The starting design is an 84-residue minibinder that lays its second helix across a DUF559 domain-containing protein from Microbacterium, with its first helix adding contacts along a target loop.

Target sequence: MPKRRACPCPELDLEVLDGQGRRLGISEFVYREYRVVVEVEGDHHRTERTQWNRDIEKYHAYAEAGIEVVRLTSKHIRGRHPTAVEIVRAALHRHGWNG

Starting binder: MREKLLEVIREFIAIAKELVRRYIEAGQSAEDIMEAMVYYAQVAINAEELEENPDSMTEEEYERKIREYKEGKEALEEELRRLQ

Folding the sequences together gives this model.
């Protein structure tokens, strides 16, 4: 059965894998077919001591696997609304989305 | 008042994330899904800032914030109903 082409739809709270099926981490918004992940930055302030090294290693592993991480911070959210959407859109375009 | 505010914020965050999920399930446009995701991020970041600075507000400021989040929650619930 052919897979219906959907708009780029993120999967929520998904475990991210590399090309060999190795588990790299869990992210809140994952555009799996485009290898783009969106992270909401605020959680780092609450867990900075306990998870900081893991976050650094997670994002390094994502980059090595060709996965781009878009980090949304207060700067992106409190400015003009289209700025945050444009950042996500630009990442999807870099990864092959044509819409 | 702080605990009451945090409870309302948690409900608001949950509903904002549910809106993203419902937009995806409804086949909304990529643009609308991105906008819902950005709105969720805004809510989550604002909530974290409040949790990090819990003693910075007067009782009147707590009451105003509780009212604001309750009104926002009701607006999101209306939007969720319209997606049916």
């Amino acid at each position: 059965m052919p897979k219906r082409r959907a708009c780029p739809c993120p999967e929520l709270d998904l475990e991210v894998l590399d090309g060999q099926g190795r588990r790299l981490g869990i992210s809140e918004f994952v555009y799996r077919e485009y290898r783009v992940v969106v992270e909401v930055e605020g959680d780092h302030h609450r867990t900075e001591r306990t998870q900081w090294n893991r976050d650094i290693e997670k994002y390094h592993a994502y980059a090595e696997a060709g996965i781009e991480v878009v980090r949304l911070t207060s700067k992106h959210i409190r400015g003009r609304h289209p700025t945050a959407v444009e950042i996500v859109r630009a990442a999807l375009h870099r990864h092959g989305w044509n819409g | 008042m702080r605990e009451k505010l945090l409870e309302v914020i948690r409900e608001f965050i949950a509903i904002a994330k549910e809106l993203v999920r419902r937009y995806i399930e409804a086949g909304q446009s990529a643009e609308d899904i991105m906008e819902a995701m950005v709105y969720y991020a805004q809510v989550a970041i604002n909530a974290e800032e409040l949790e990090e600075n819990p003693d910075s507000m007067t009782e009147e400021e707590y009451e105003r914030k509780i009212r604001e989040y309750k009104e926002g929650k009701e607006a999101l619930e209306e939007e969720l109903r319209r997606l049916q």

Every structure and binding effect here comes from computation, with nothing measured at the bench. Each variant is built on the best design so far, called the baseline, and compared with it.

## E48K

Binder E48, in helix 2, rests against target G42. What affinity change should we expect from reversing its charge? None to speak of. Lysine keeps the same contact, suggesting that charge matters little here.

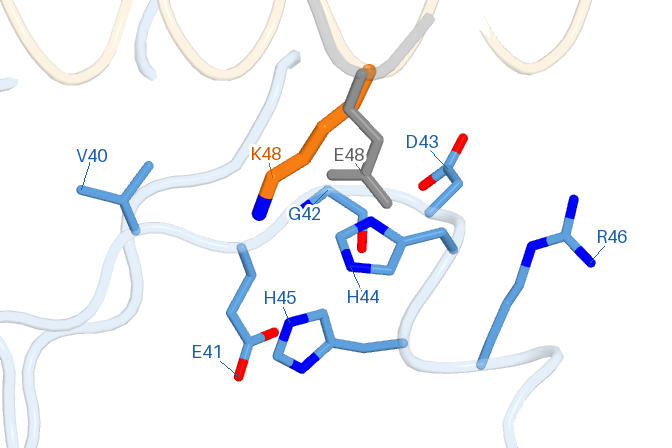
E48K near target G42, with the old side chain gray, the new one orange and target residues blue. These views use one predicted model apiece and draw its polar contacts as dashes; the text follows the consensus of the predictions, so the two can differ.

## I45S

Binder I45, in helix 2, nestles against target V40, T73 and S74. Would you agree that serine should bind better? The prediction is far worse. No reliable pose emerges, plausibly because a small polar group cannot replace isoleucine's hydrophobic bulk.

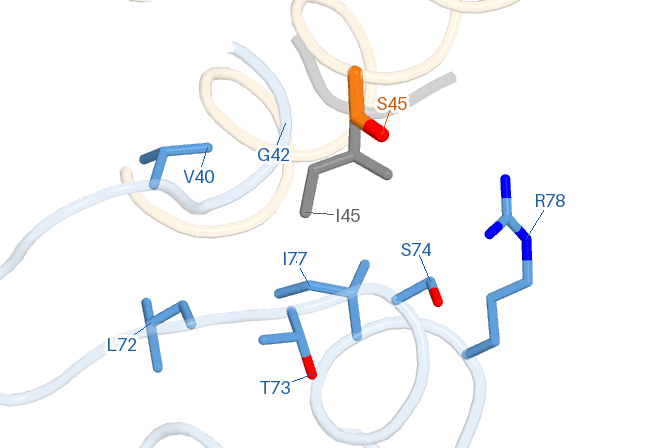
I45S laid onto the baseline pose, near target V40, T73 and S74.

## E35L

Binder E35, in helix 2, only grazes target V85. Is a leucine variant predicted to bind more strongly? No, it appears comparable. Leucine does settle against that valine, but the added contact brings no evident reward.

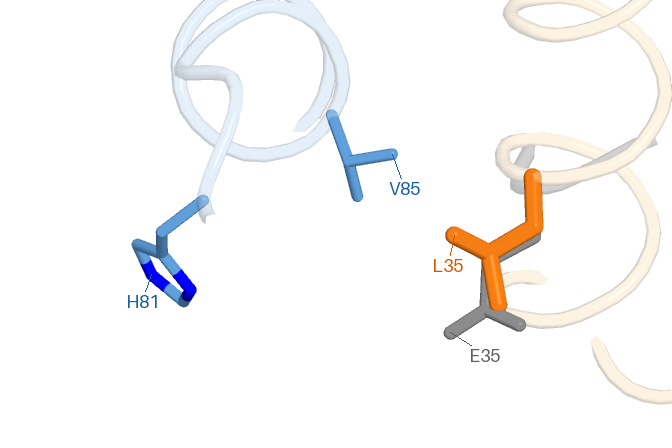
E35L beside target H81 and V85.

## E35D

How does shortening that same glutamate beside target V85 to aspartate compare with the baseline? Predicted affinity matches closely. The contact stays marginal, and the position seems to contribute little.

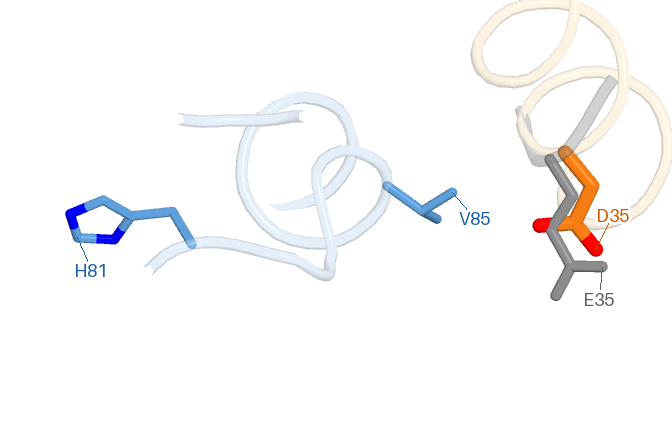
E35D beside target H81 and V85.

## E7R and A44K

Binder E7, in helix 1, has no steady target contact, while A44, in helix 2, brushes target V40. Do these swaps enhance modelled binding? Yes, and both enter the baseline.

K44 lies against target V40 and forms a salt bridge with target E28, while binder E52 gains contact with target R46. R7 still has no partner. Lysine's hydrocarbon stem and positive tip suit a valine beside an acid, making it the likelier contributor, though neither swap is tested alone.

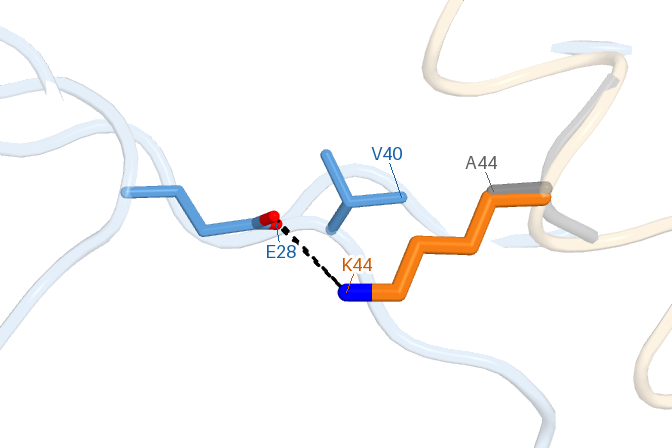
A44K beside target E28 and V40.

## M37L and E52Q

In helix 2, binder M37 sits among target F29, Y31, V38 and V88, and binder E52 touches target R46. What is the expected affinity change from swapping both? Essentially none. L37 keeps only target F29, Q52 moves to target H44, and binder I45 gains target I77. Gains may offset losses.

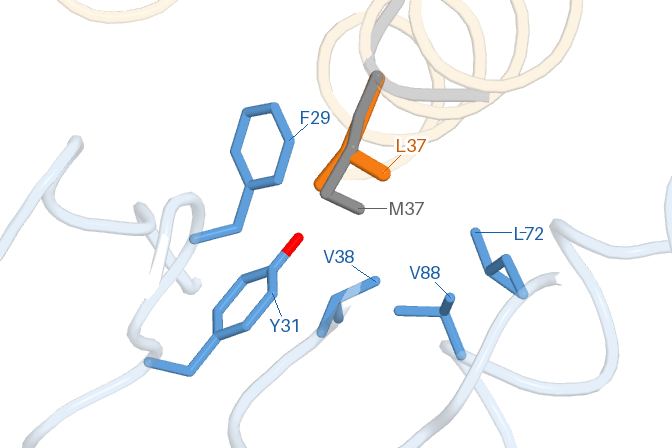
M37L among target F29, Y31, V38 and V88.

## E31Y and V38M

Binder E31 forms a salt bridge with target R89, and binder V38, also in helix 2, meets target A84 and V85. Would you agree that this pair should improve binding? It is predicted to bind worse.

Y31 trades the bridge for contact with target V85, and M38 touches target L72 and A84. Binder M37 and Y40 lose target V88 and V40, respectively. Either the lost charge pair or the disturbed packing could be responsible.

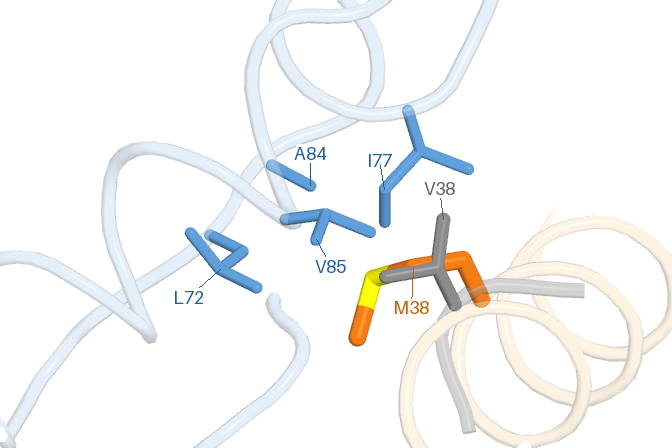
V38M near target L72, A84 and V85.

## R21K

Binder R21, in helix 1, leans on target L12. Is lysine predicted to strengthen binding? No, it looks comparable. K21 scarcely reaches that leucine, binder E49 nears the like-charged target D43, and binder E52 shifts from target R46 to H44, all without evident net cost.

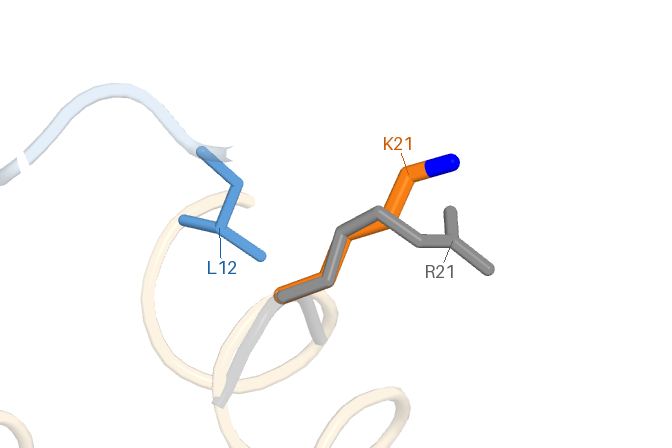
R21K beside target L12.

## Q42Y

Binder Q42, in helix 2, lies against target I77. How does tyrosine compare in computed affinity? It closely matches the baseline. The ring meets the same isoleucine and finds no further partner.

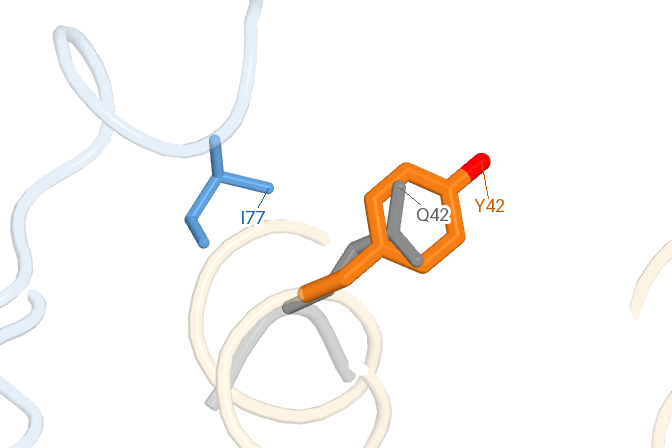
Q42Y beside target I77.

## Y40Q and K44R

Binder Y40, in helix 2, hydrogen-bonds to target E28 and covers target F29 and V40. Binder K44 shares target E28 and V40 with it. Do these swaps enhance predicted binding? No, it is greatly diminished.

Q40 only skims target E28 and F29, although R44 keeps the salt bridge and hydrogen-bonds to the backbone of target V40. Binder K17 loses its bridge to target E28, and binder V38 and I45 lose some packing. Removing the aromatic ring is the likelier cause, but the swaps are not separated.

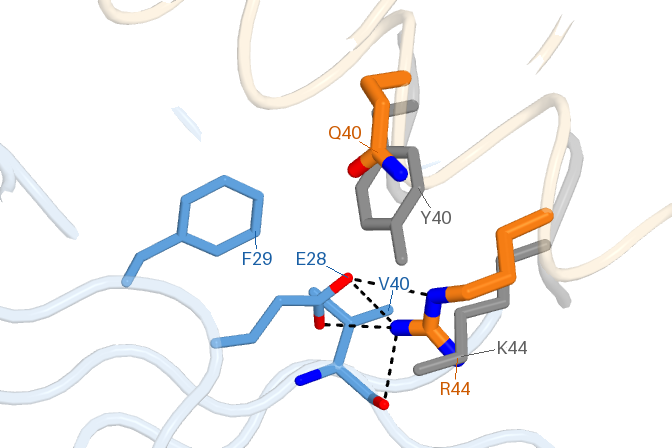
Y40Q and K44R beside target E28, F29 and V40.

## M37I

Binder M37 still touches target F29, Y31, V38 and V88. What affinity change is expected with isoleucine? Hardly any. I37 retains only target F29, while binder A41 gains target L72, perhaps compensating.

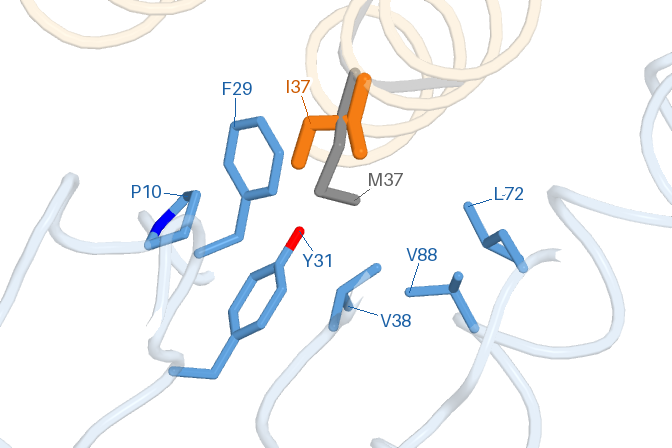
M37I among target F29, Y31, V38, L72 and V88.

## A30G

Binder A30, early in helix 2, touches target P8 and W97. Would you agree that removing its methyl group should help? It does improve predicted binding, and G30 joins the baseline.

Glycine only brushes target C7, P8 and C9, but binder I24, E31 and I33 gain target L12, C7 and C9, respectively. Binder I24 lets go of target P10, and binder M34 of target W97. The smaller residue may let its neighbors settle against the target loop.

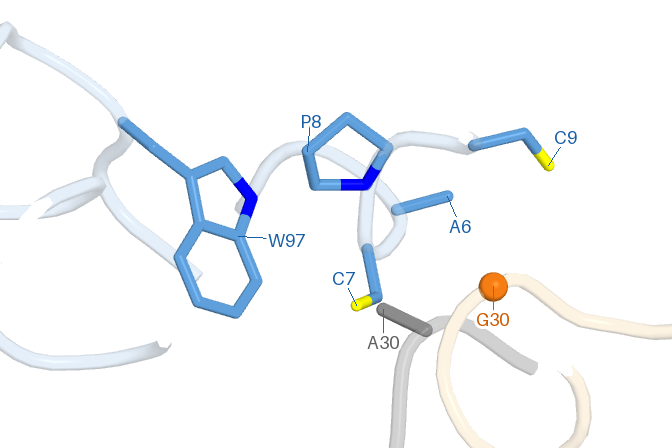
A30G near target C7, P8, C9 and W97.

## M34I

Binder M34, in helix 2, rests on target V88 and R89. Is an isoleucine variant predicted to bind more strongly? No, more weakly. I34 touches target V85, V88, L92 and W97, but binder E31, I33 and M37 lose target C7, C9 and V88, respectively. The branched side chain may unsettle a fit that flexible methionine allows.

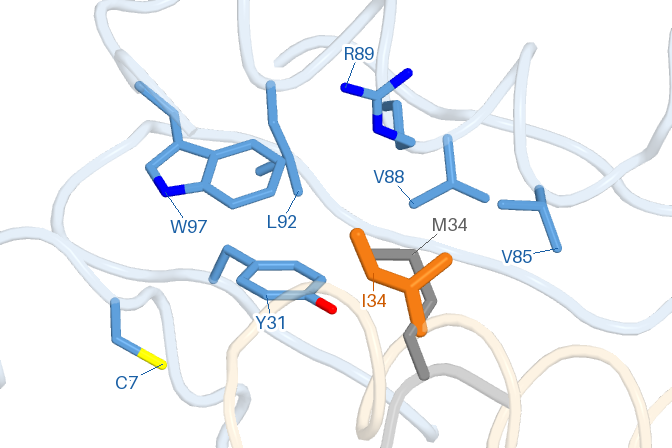
M34I among target V85, V88, R89, L92 and W97.

## Q28E and M37I

Binder Q28, in the loop between helices 1 and 2, grazes target C9, while binder M37 contacts target F29, V38 and V88. How does this pair compare with the baseline? Its predicted affinity falls short.

The new glutamate has no steady contact, I37 keeps only target F29, and binder E31 and I33 lose target C7 and C9. M37I was neutral earlier, which casts suspicion on Q28E, but that was before G30 was present.

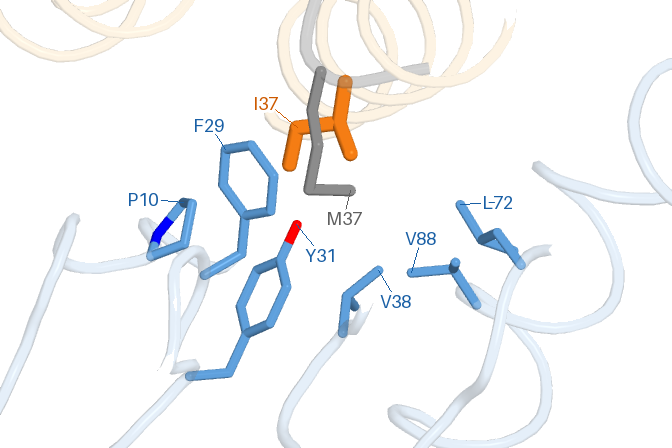
M37I near target F29, V38 and V88.

## Q42Y with G30 present

Binder Q42 still meets target I77. Does tyrosine enhance modelled binding on this baseline? No, it is essentially unaltered. The same contact persists, so either side chain seems to serve.

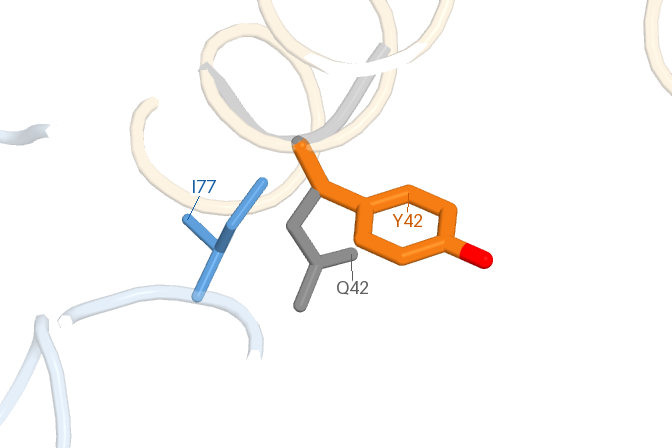
Q42Y next to target I77.

## E48S

Binder E48 now only skims target G42. What affinity change is expected with serine? None of note. S48 touches target G42 and H44, yet the position again seems indifferent to charge.

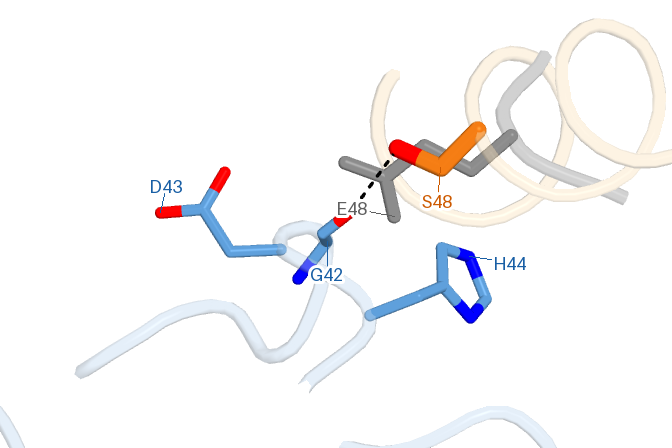
E48S near target G42, D43 and H44.

## A41L

Binder A41, in helix 2, sits on target V40. Would you agree that leucine should bind better? The prediction is about equal. L41 adds target F29, but binder Y40 and K44 lose target V40, so leucine may simply displace its neighbors.

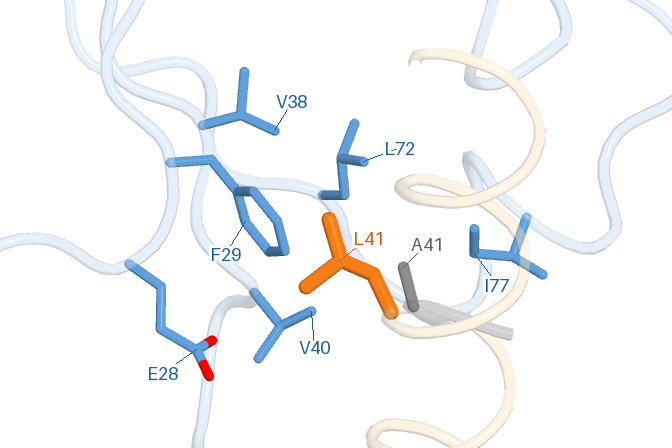
A41L near target F29 and V40.

## I45Y

Binder I45 now contacts target V40, T73, S74 and I77. Does tyrosine enhance predicted binding? No, it diminishes it. Y45 keeps only target S74, and binder N46 loses its hydrogen bond to target R78. Given serine's result too, this site probably needs a hydrophobic side chain of about isoleucine's size.

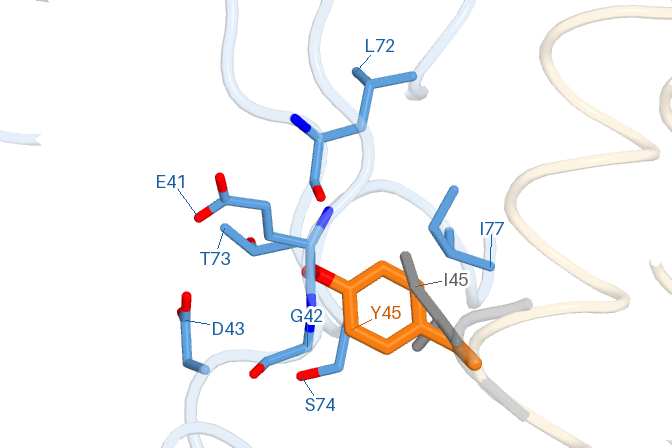
I45Y near target T73, S74 and I77.

## What the predictions favor

The best design overall carries E7R, A30G and A44K, and is predicted to bind better than the start.

Final binder: MREKLLRVIREFIAIAKELVRRYIEAGQSGEDIMEAMVYYAQVKINAEELEENPDSMTEEEYERKIREYKEGKEALEEELRRLQ

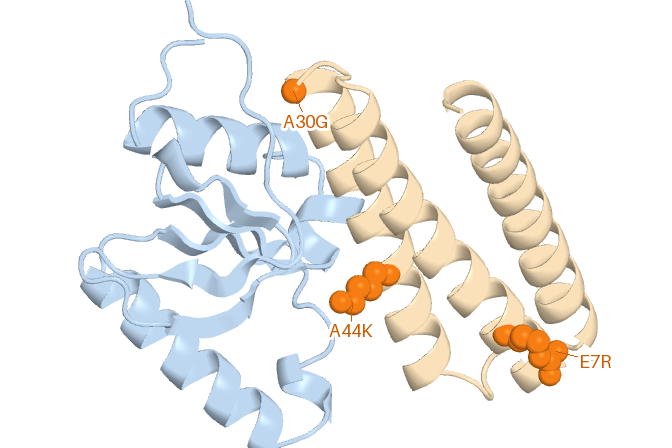
The final complex, with the target pale blue, the binder pale orange and the changed side chains as orange spheres.

The predictions favor a hydrophobic face on binder helix 2, with flexible methionine at 34 against target V88, tyrosine at 40 over target E28 and F29, and isoleucine at 45 between target V40 and I77. Binder M37 and V38 fill out this face. Glycine is preferred to alanine at 30, beside the target loop, and lysine at 44 probably helps by pairing with target E28. Around these, binder K17 and R21 pair with target D13, and binder E49 and E52 with target R78 and R46.

Binder positions 21, 35, 41, 42 and 48 tolerate the swaps tried, without predicted gain. The models argue against serine or tyrosine at 45, isoleucine at 34 and, less certainly, losing the ring at 40. They also disfavor E31Y with V38M and Q28E with M37I. A side chain seems to suit this target when it fits its own patch while leaving its neighbors well seated.